Scientist: The target is a Roadblock/LAMTOR2 domain-containing protein from Flavobacteriaceae.

Target sequence: MIDIEQIKADTGANIVIIVDNYGTIINSTETEYVKNFALMTESAFSMCDALLKDMTNNNLEQLIAKSKESLFIANRLDENSIILITTDNLSKFGLLLKHMNSIKNK

Starting binder: EMLVIDATARPAPDNPNEYIVPMRFREAPEDDPDDDGGSPYIGSATIRMPRSVVLAILGLLDPEPPETEAVDFTIYLVPRDNN

Colleague: All structures, and whether binding rises or falls, are computed predictions that no measurement has confirmed.

Scientist: The first step changes the binder's leucine 3 to aspartate and isoleucine 75 to tyrosine. What happens?

Colleague: The predicted effect is strongly negative, and no reliable binding arrangement emerges. Leu3, in the first strand, lay against target Leu52 and Met55, while Ile75, in the fourth, grazed a hydrophobic patch. Added charge or bulk could each be responsible.

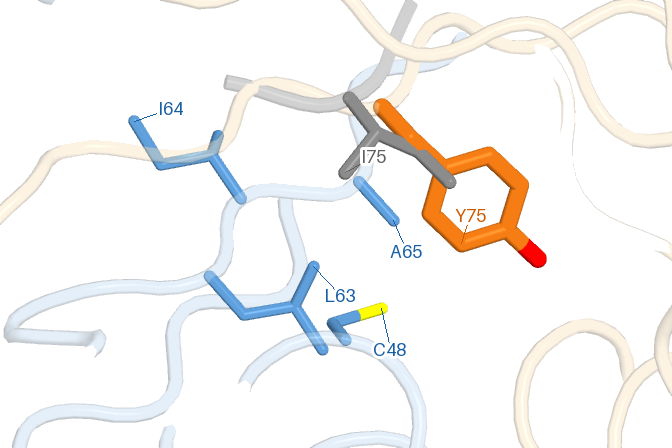
Isoleucine 75 to tyrosine, with the old side chain gray, the new one orange, and target Cys48, Leu63, Ile64 and Ala65 blue. Here and below, any dashes link polar atoms that lie close in one sampled model; only those that persist from model to model count as bonds in the text.

Scientist: What about glycine 59 to leucine with valine 78 to tyrosine?

Colleague: The pair is predicted to be harmless, but brings no gain and is dropped. Leu59, in the helix, reaches target Met40. Tyr78 keeps the fourth strand's backbone hydrogen bonds to target Glu61 and Gln62. Contacts gained and lost elsewhere may cancel out.

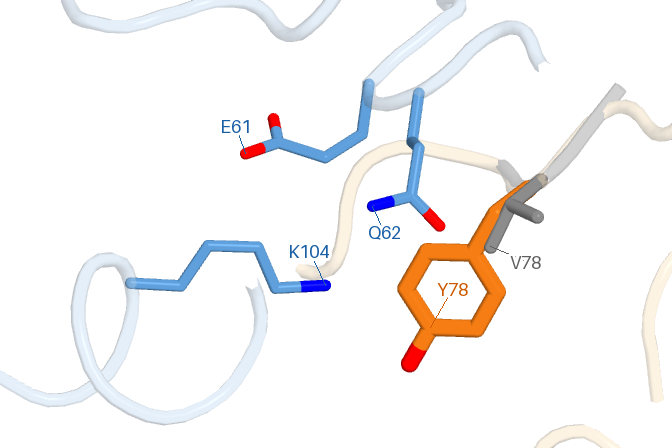
Valine 78 to tyrosine, with target Glu61, Gln62 and Lys104.

Scientist: And leucine 61 to aspartate with threonine 74 to proline?

Colleague: That ranks far lower, with no dependable placement on the target. Leu61 rested on target Phe37, a poor partner for a charge. Thr74 shared a backbone hydrogen bond with target Lys66, and proline, lacking an amide hydrogen, may disrupt that strand pairing.

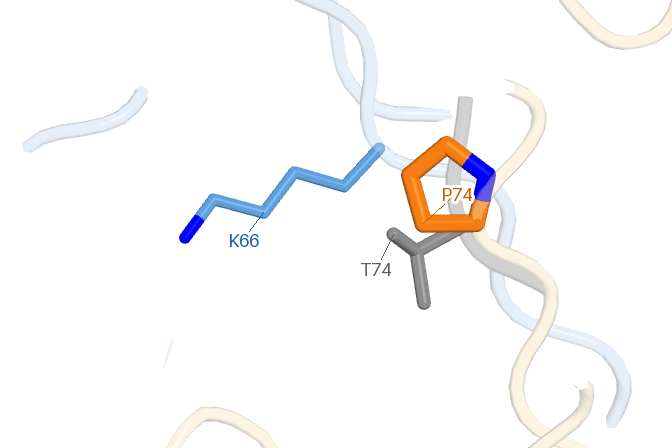
Threonine 74 to proline, with target Lys66.

Scientist: How do serine 52 to phenylalanine, isoleucine 57 to lysine and leucine 61 to methionine fare?

Colleague: They underperform in silico. The original helix residues touched target Met40, Ala65 and Phe37, respectively. Now Phe52 only brushes target Ala44 and the others make no lasting contact, suggesting a looser helix.

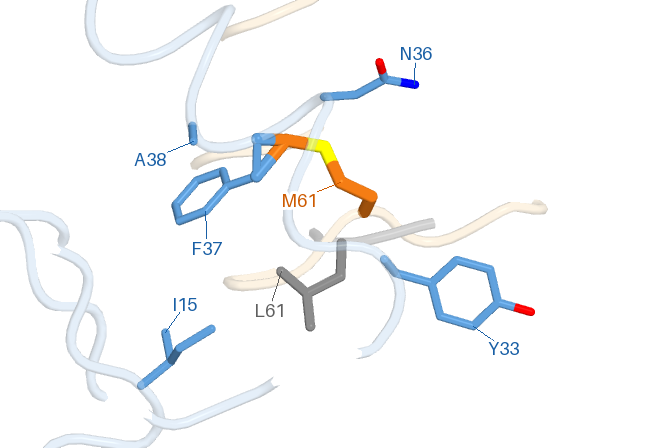
Leucine 61 to methionine, with target residues including Tyr33 and Phe37.

Scientist: What comes of methionine 2 to arginine with isoleucine 75 to leucine?

Colleague: Predicted affinity is higher, making this the best design so far. Leu75 settles against target Leu63 and Ala65, which isoleucine only grazed, perhaps because leucine branches farther from the backbone. Position 2 has no stable target contact either way, so Leu75 is the likelier contributor, though it is not tested alone.

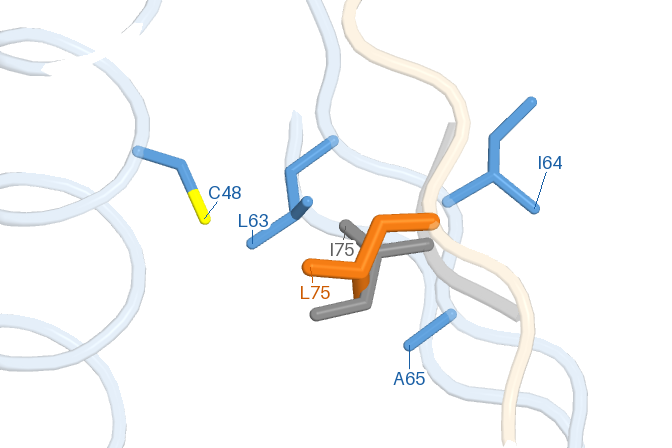
Isoleucine 75 to leucine, with target Cys48, Leu63, Ile64 and Ala65.

Scientist: The next step is leucine 58 to lysine with phenylalanine 73 to tyrosine.

Colleague: It ranks lower than the best design so far. The helix loses its backbone hydrogen bond from position 58 to target Ser70, while Tyr73 still meets target Ser67. The binder shifts and Leu3 leaves target Leu52 and Met55, losses that new contacts apparently do not repay.

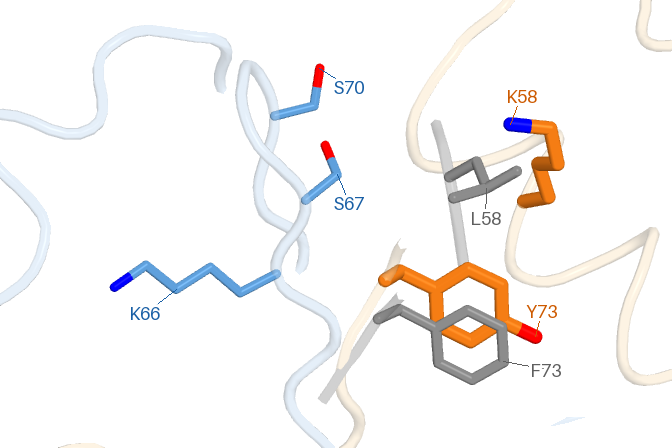
Phenylalanine 73 to tyrosine and leucine 58 to lysine, with target Lys66, Ser67 and Ser70.

Scientist: What about two loop mutations, asparagine 15 to aspartate and aspartate 62 to leucine?

Colleague: Predicted affinity is essentially unchanged, and neither is kept. Position 15 stays out of the interface. Leu62 finds target Tyr33, where aspartate had no regular partner, so an added hydrophobic contact need not improve a design.

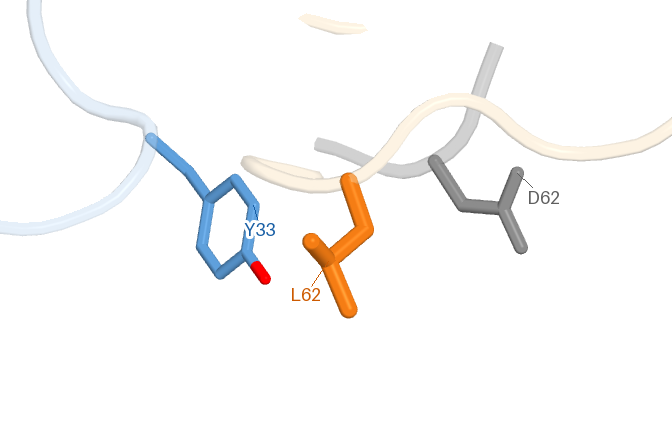
Aspartate 62 to leucine, with target Tyr33.

Scientist: And in the helix, valine 53 to lysine with alanine 56 to proline?

Colleague: The predicted effect is positive, and both carry forward. Alanine touched target Met40, whereas Pro56 also covers Ser43 and Ala44, previously Val53's partners. Lys53 lies against target Met47, probably through its hydrocarbon stem, and binder Leu60 gains target Phe37 and Met40. Proline often disturbs helices, but its compact ring may suit this spot.

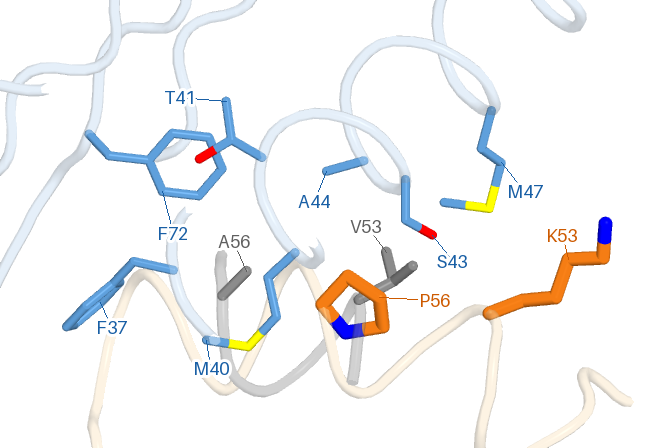
Alanine 56 to proline and valine 53 to lysine, with target residues including Met40, Ser43, Ala44 and Met47.

Scientist: What follows from proline 56 to phenylalanine, tyrosine 76 to isoleucine and valine 78 to alanine?

Colleague: Predicted affinity is much lower. Phe56 retains only target Met40, while the mutated strand residues keep their backbone bonds and partners. Binder Leu60 loses target Leu84, and binder Leu61 loses target Leu71 and Phe72, so the larger ring may unseat the helix.

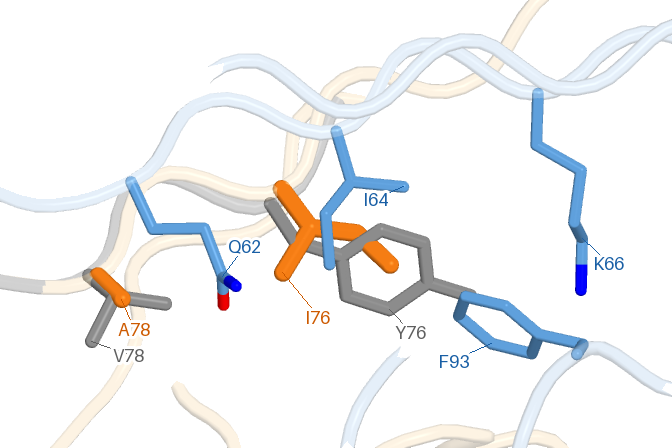
Valine 78 to alanine and tyrosine 76 to isoleucine, with target Gln62, Ile64, Lys66 and Phe93.

Scientist: How about glycine 59 to histidine, leucine 60 to proline and phenylalanine 73 to tryptophan?

Colleague: This underperforms badly in silico. Binder Leu60 sat among target Phe37, Met40, Phe72 and Leu84, but proline reaches only Phe37. His59 finds no stable partner and the binder moves. Trp73 gains contact along target Ala65 to Ser67, apparently too little to offset the vacated pocket.

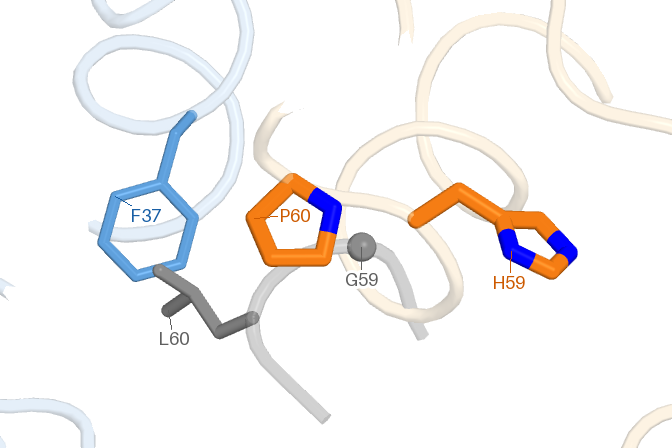
Leucine 60 to proline and glycine 59 to histidine near target Phe37, with the old binder overlaid on the new pose.

Scientist: And leucine 61 to asparagine with proline 79 to valine?

Colleague: Together they are predicted to be very harmful, leaving no trustworthy model of the complex. In the best design so far, Leu61 nestles against target Ala65, Leu71 and Phe72, where a polar amide probably fits poorly. Pro79 touched target Asn58, and its replacement could matter too.

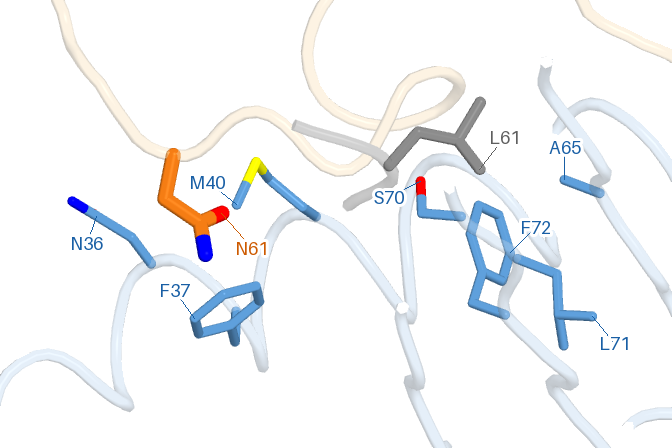
Leucine 61 to asparagine, overlaid on the earlier design's pose, with target residues including Ala65, Leu71 and Phe72.

Scientist: What do methionine 49 to leucine and proline 56 to lysine do?

Colleague: The design ranks lower. Position 49, in the third strand, loses its faint touch on target Met47. Lys56 reaches target Ser43 and Met47 but gives up Met40 and Ala44. Binder Leu60 again loses target Leu84, as with Phe56, suggesting that position 56 should stay compact.

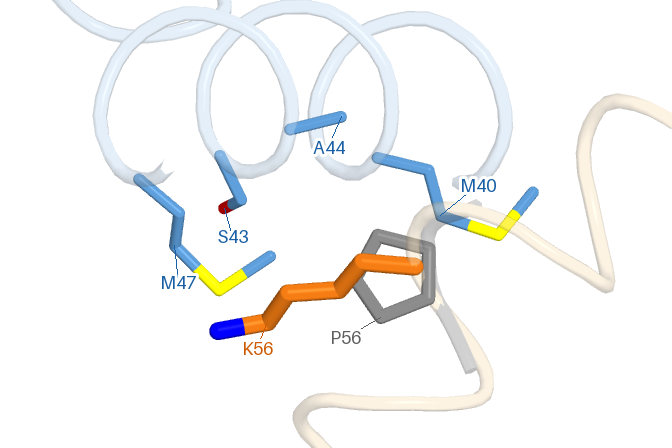
Proline 56 to lysine, with target Met40, Ser43, Ala44 and Met47.

Scientist: The next step combines asparagine 17 to aspartate, leucine 55 to methionine and leucine 77 to phenylalanine.

Colleague: It outperforms the best design so far in silico and replaces it. Phe77 keeps leucine's contacts with the target's Cys48, Leu52 and Leu60 and adds Leu51, plausibly filling that hydrophobic hollow better. Position 17 remains out of contact and 55 still only skims target Met40, although neither can be ruled out.

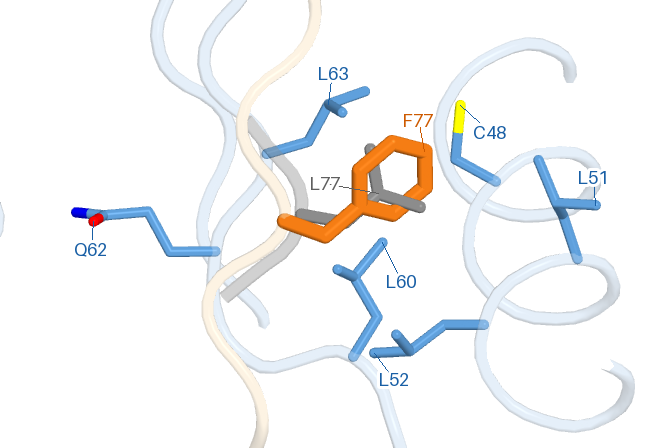
Leucine 77 to phenylalanine, with target residues including Cys48, Leu51, Leu52 and Leu60.

Scientist: What about the binder's leucine 60 to phenylalanine with arginine 80 to tryptophan?

Colleague: The predicted effect is negative. Phe60 stays in the pocket, trading target Thr41 for Thr86. Trp80, in a loop, keeps the backbone bond to target Asn59 and adds contact with target Arg76. These contacts do not explain the decline.

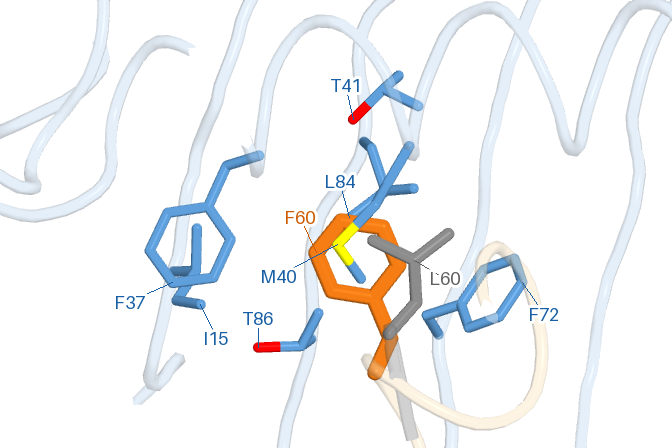
Leucine 60 to phenylalanine, with target residues including Phe37, Thr41, Phe72 and Thr86.

Scientist: And leucine 60 to isoleucine with valine 78 to threonine?

Colleague: That ranks far lower. Ile60 misses target Thr41 and Leu84, and neighbouring Leu61 loses target Leu71 and Phe72. Thr78 keeps its backbone bonds and adds a hydrogen bond to target Gln62, so isoleucine's branching near the helix backbone seems the likelier problem.

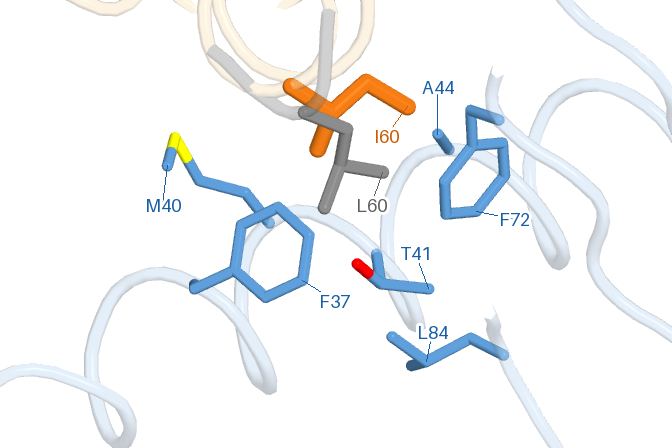
Leucine 60 to isoleucine, with target residues including Thr41, Phe72 and Leu84.

Scientist: How does glycine 59 to asparagine with leucine 61 to isoleucine turn out?

Colleague: Predicted affinity is sharply lower. Asn59 gains a hold on target Met40, while binder Leu60 loses both that residue and target Leu84. Ile61 keeps the backbone bond to target Ser70 but no longer reaches Leu71 or Phe72. Shape seems to matter here as well as hydrophobicity.

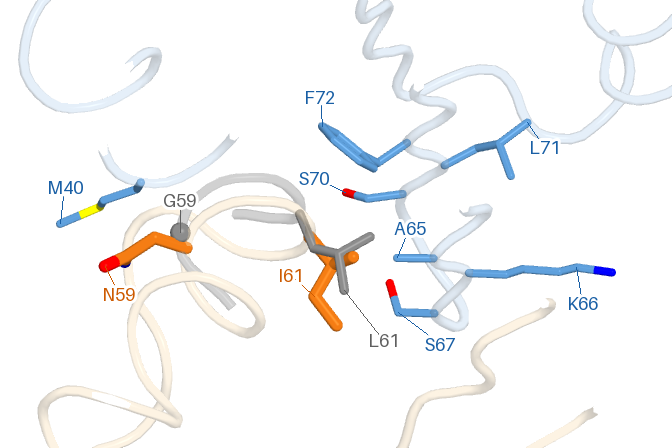
Leucine 61 to isoleucine and glycine 59 to asparagine, with target residues including Met40, Ser70, Leu71 and Phe72.

Scientist: What happens with leucine 60 to tyrosine and tyrosine 76 to isoleucine?

Colleague: The pair is predicted to be very harmful. Ile76 preserves the pairing with target Ile64, but Tyr60 merely brushes target Phe37, and Pro56 loses target Ser43 and Ala44. The pocket probably cannot accommodate a large ring with a polar tip.

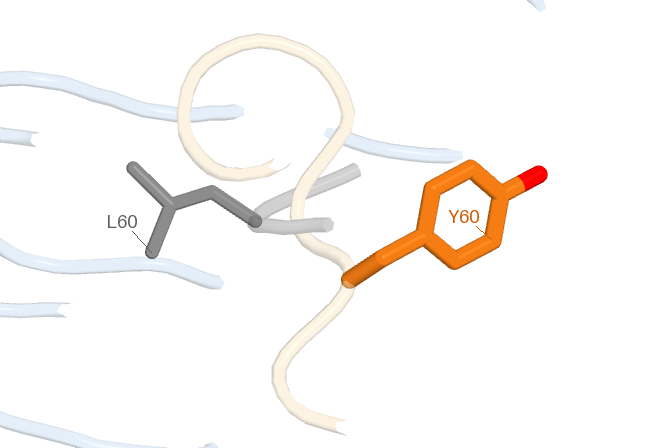
Leucine 60 to tyrosine, with the old binder superimposed on the new pose and no target residue near enough to draw.

Scientist: Which design is best overall?

Colleague: The one combining methionine 2 to arginine, asparagine 17 to aspartate, valine 53 to lysine, leucine 55 to methionine, alanine 56 to proline, isoleucine 75 to leucine and leucine 77 to phenylalanine. It ranks far higher than the start, with a confidently predicted interface.

Final sequence: ERLVIDATARPAPDNPDEYIVPMRFREAPEDDPDDDGGSPYIGSATIRMPRSKVMPILGLLDPEPPETEAVDFTLYFVPRDNN

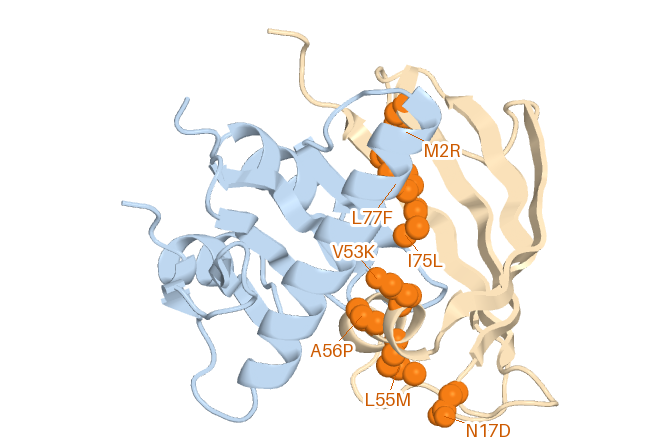
The final complex, with the target pale blue, the binder pale orange and side chains that differ from the start as orange spheres.

Scientist: So what does this target want from a binder?

Colleague: The predictions favor a paired strand beside a closely fitted helix. Binder residues 74, 76, 78 and 80 bond through their backbones along target Asn59 to Lys66. Between them, leucine at 75 and phenylalanine at 77 supply hydrophobic packing, while binder Leu3 and Phe25 cover target Met55.

In the helix, they favor compact proline at 56, a side chain at 53 that can lie along target Met47, and leucines at 60 and 61, reaching the hydrophobic surface around target Phe72. Since the mutations come in groups, individual preferences are inferences. The patterns to avoid are bulk at 56, aromatic rings or proline at 60, polar groups at 61, isoleucine at 60 or 61, and probably charge at 3, proline at 74 and tyrosine at 75.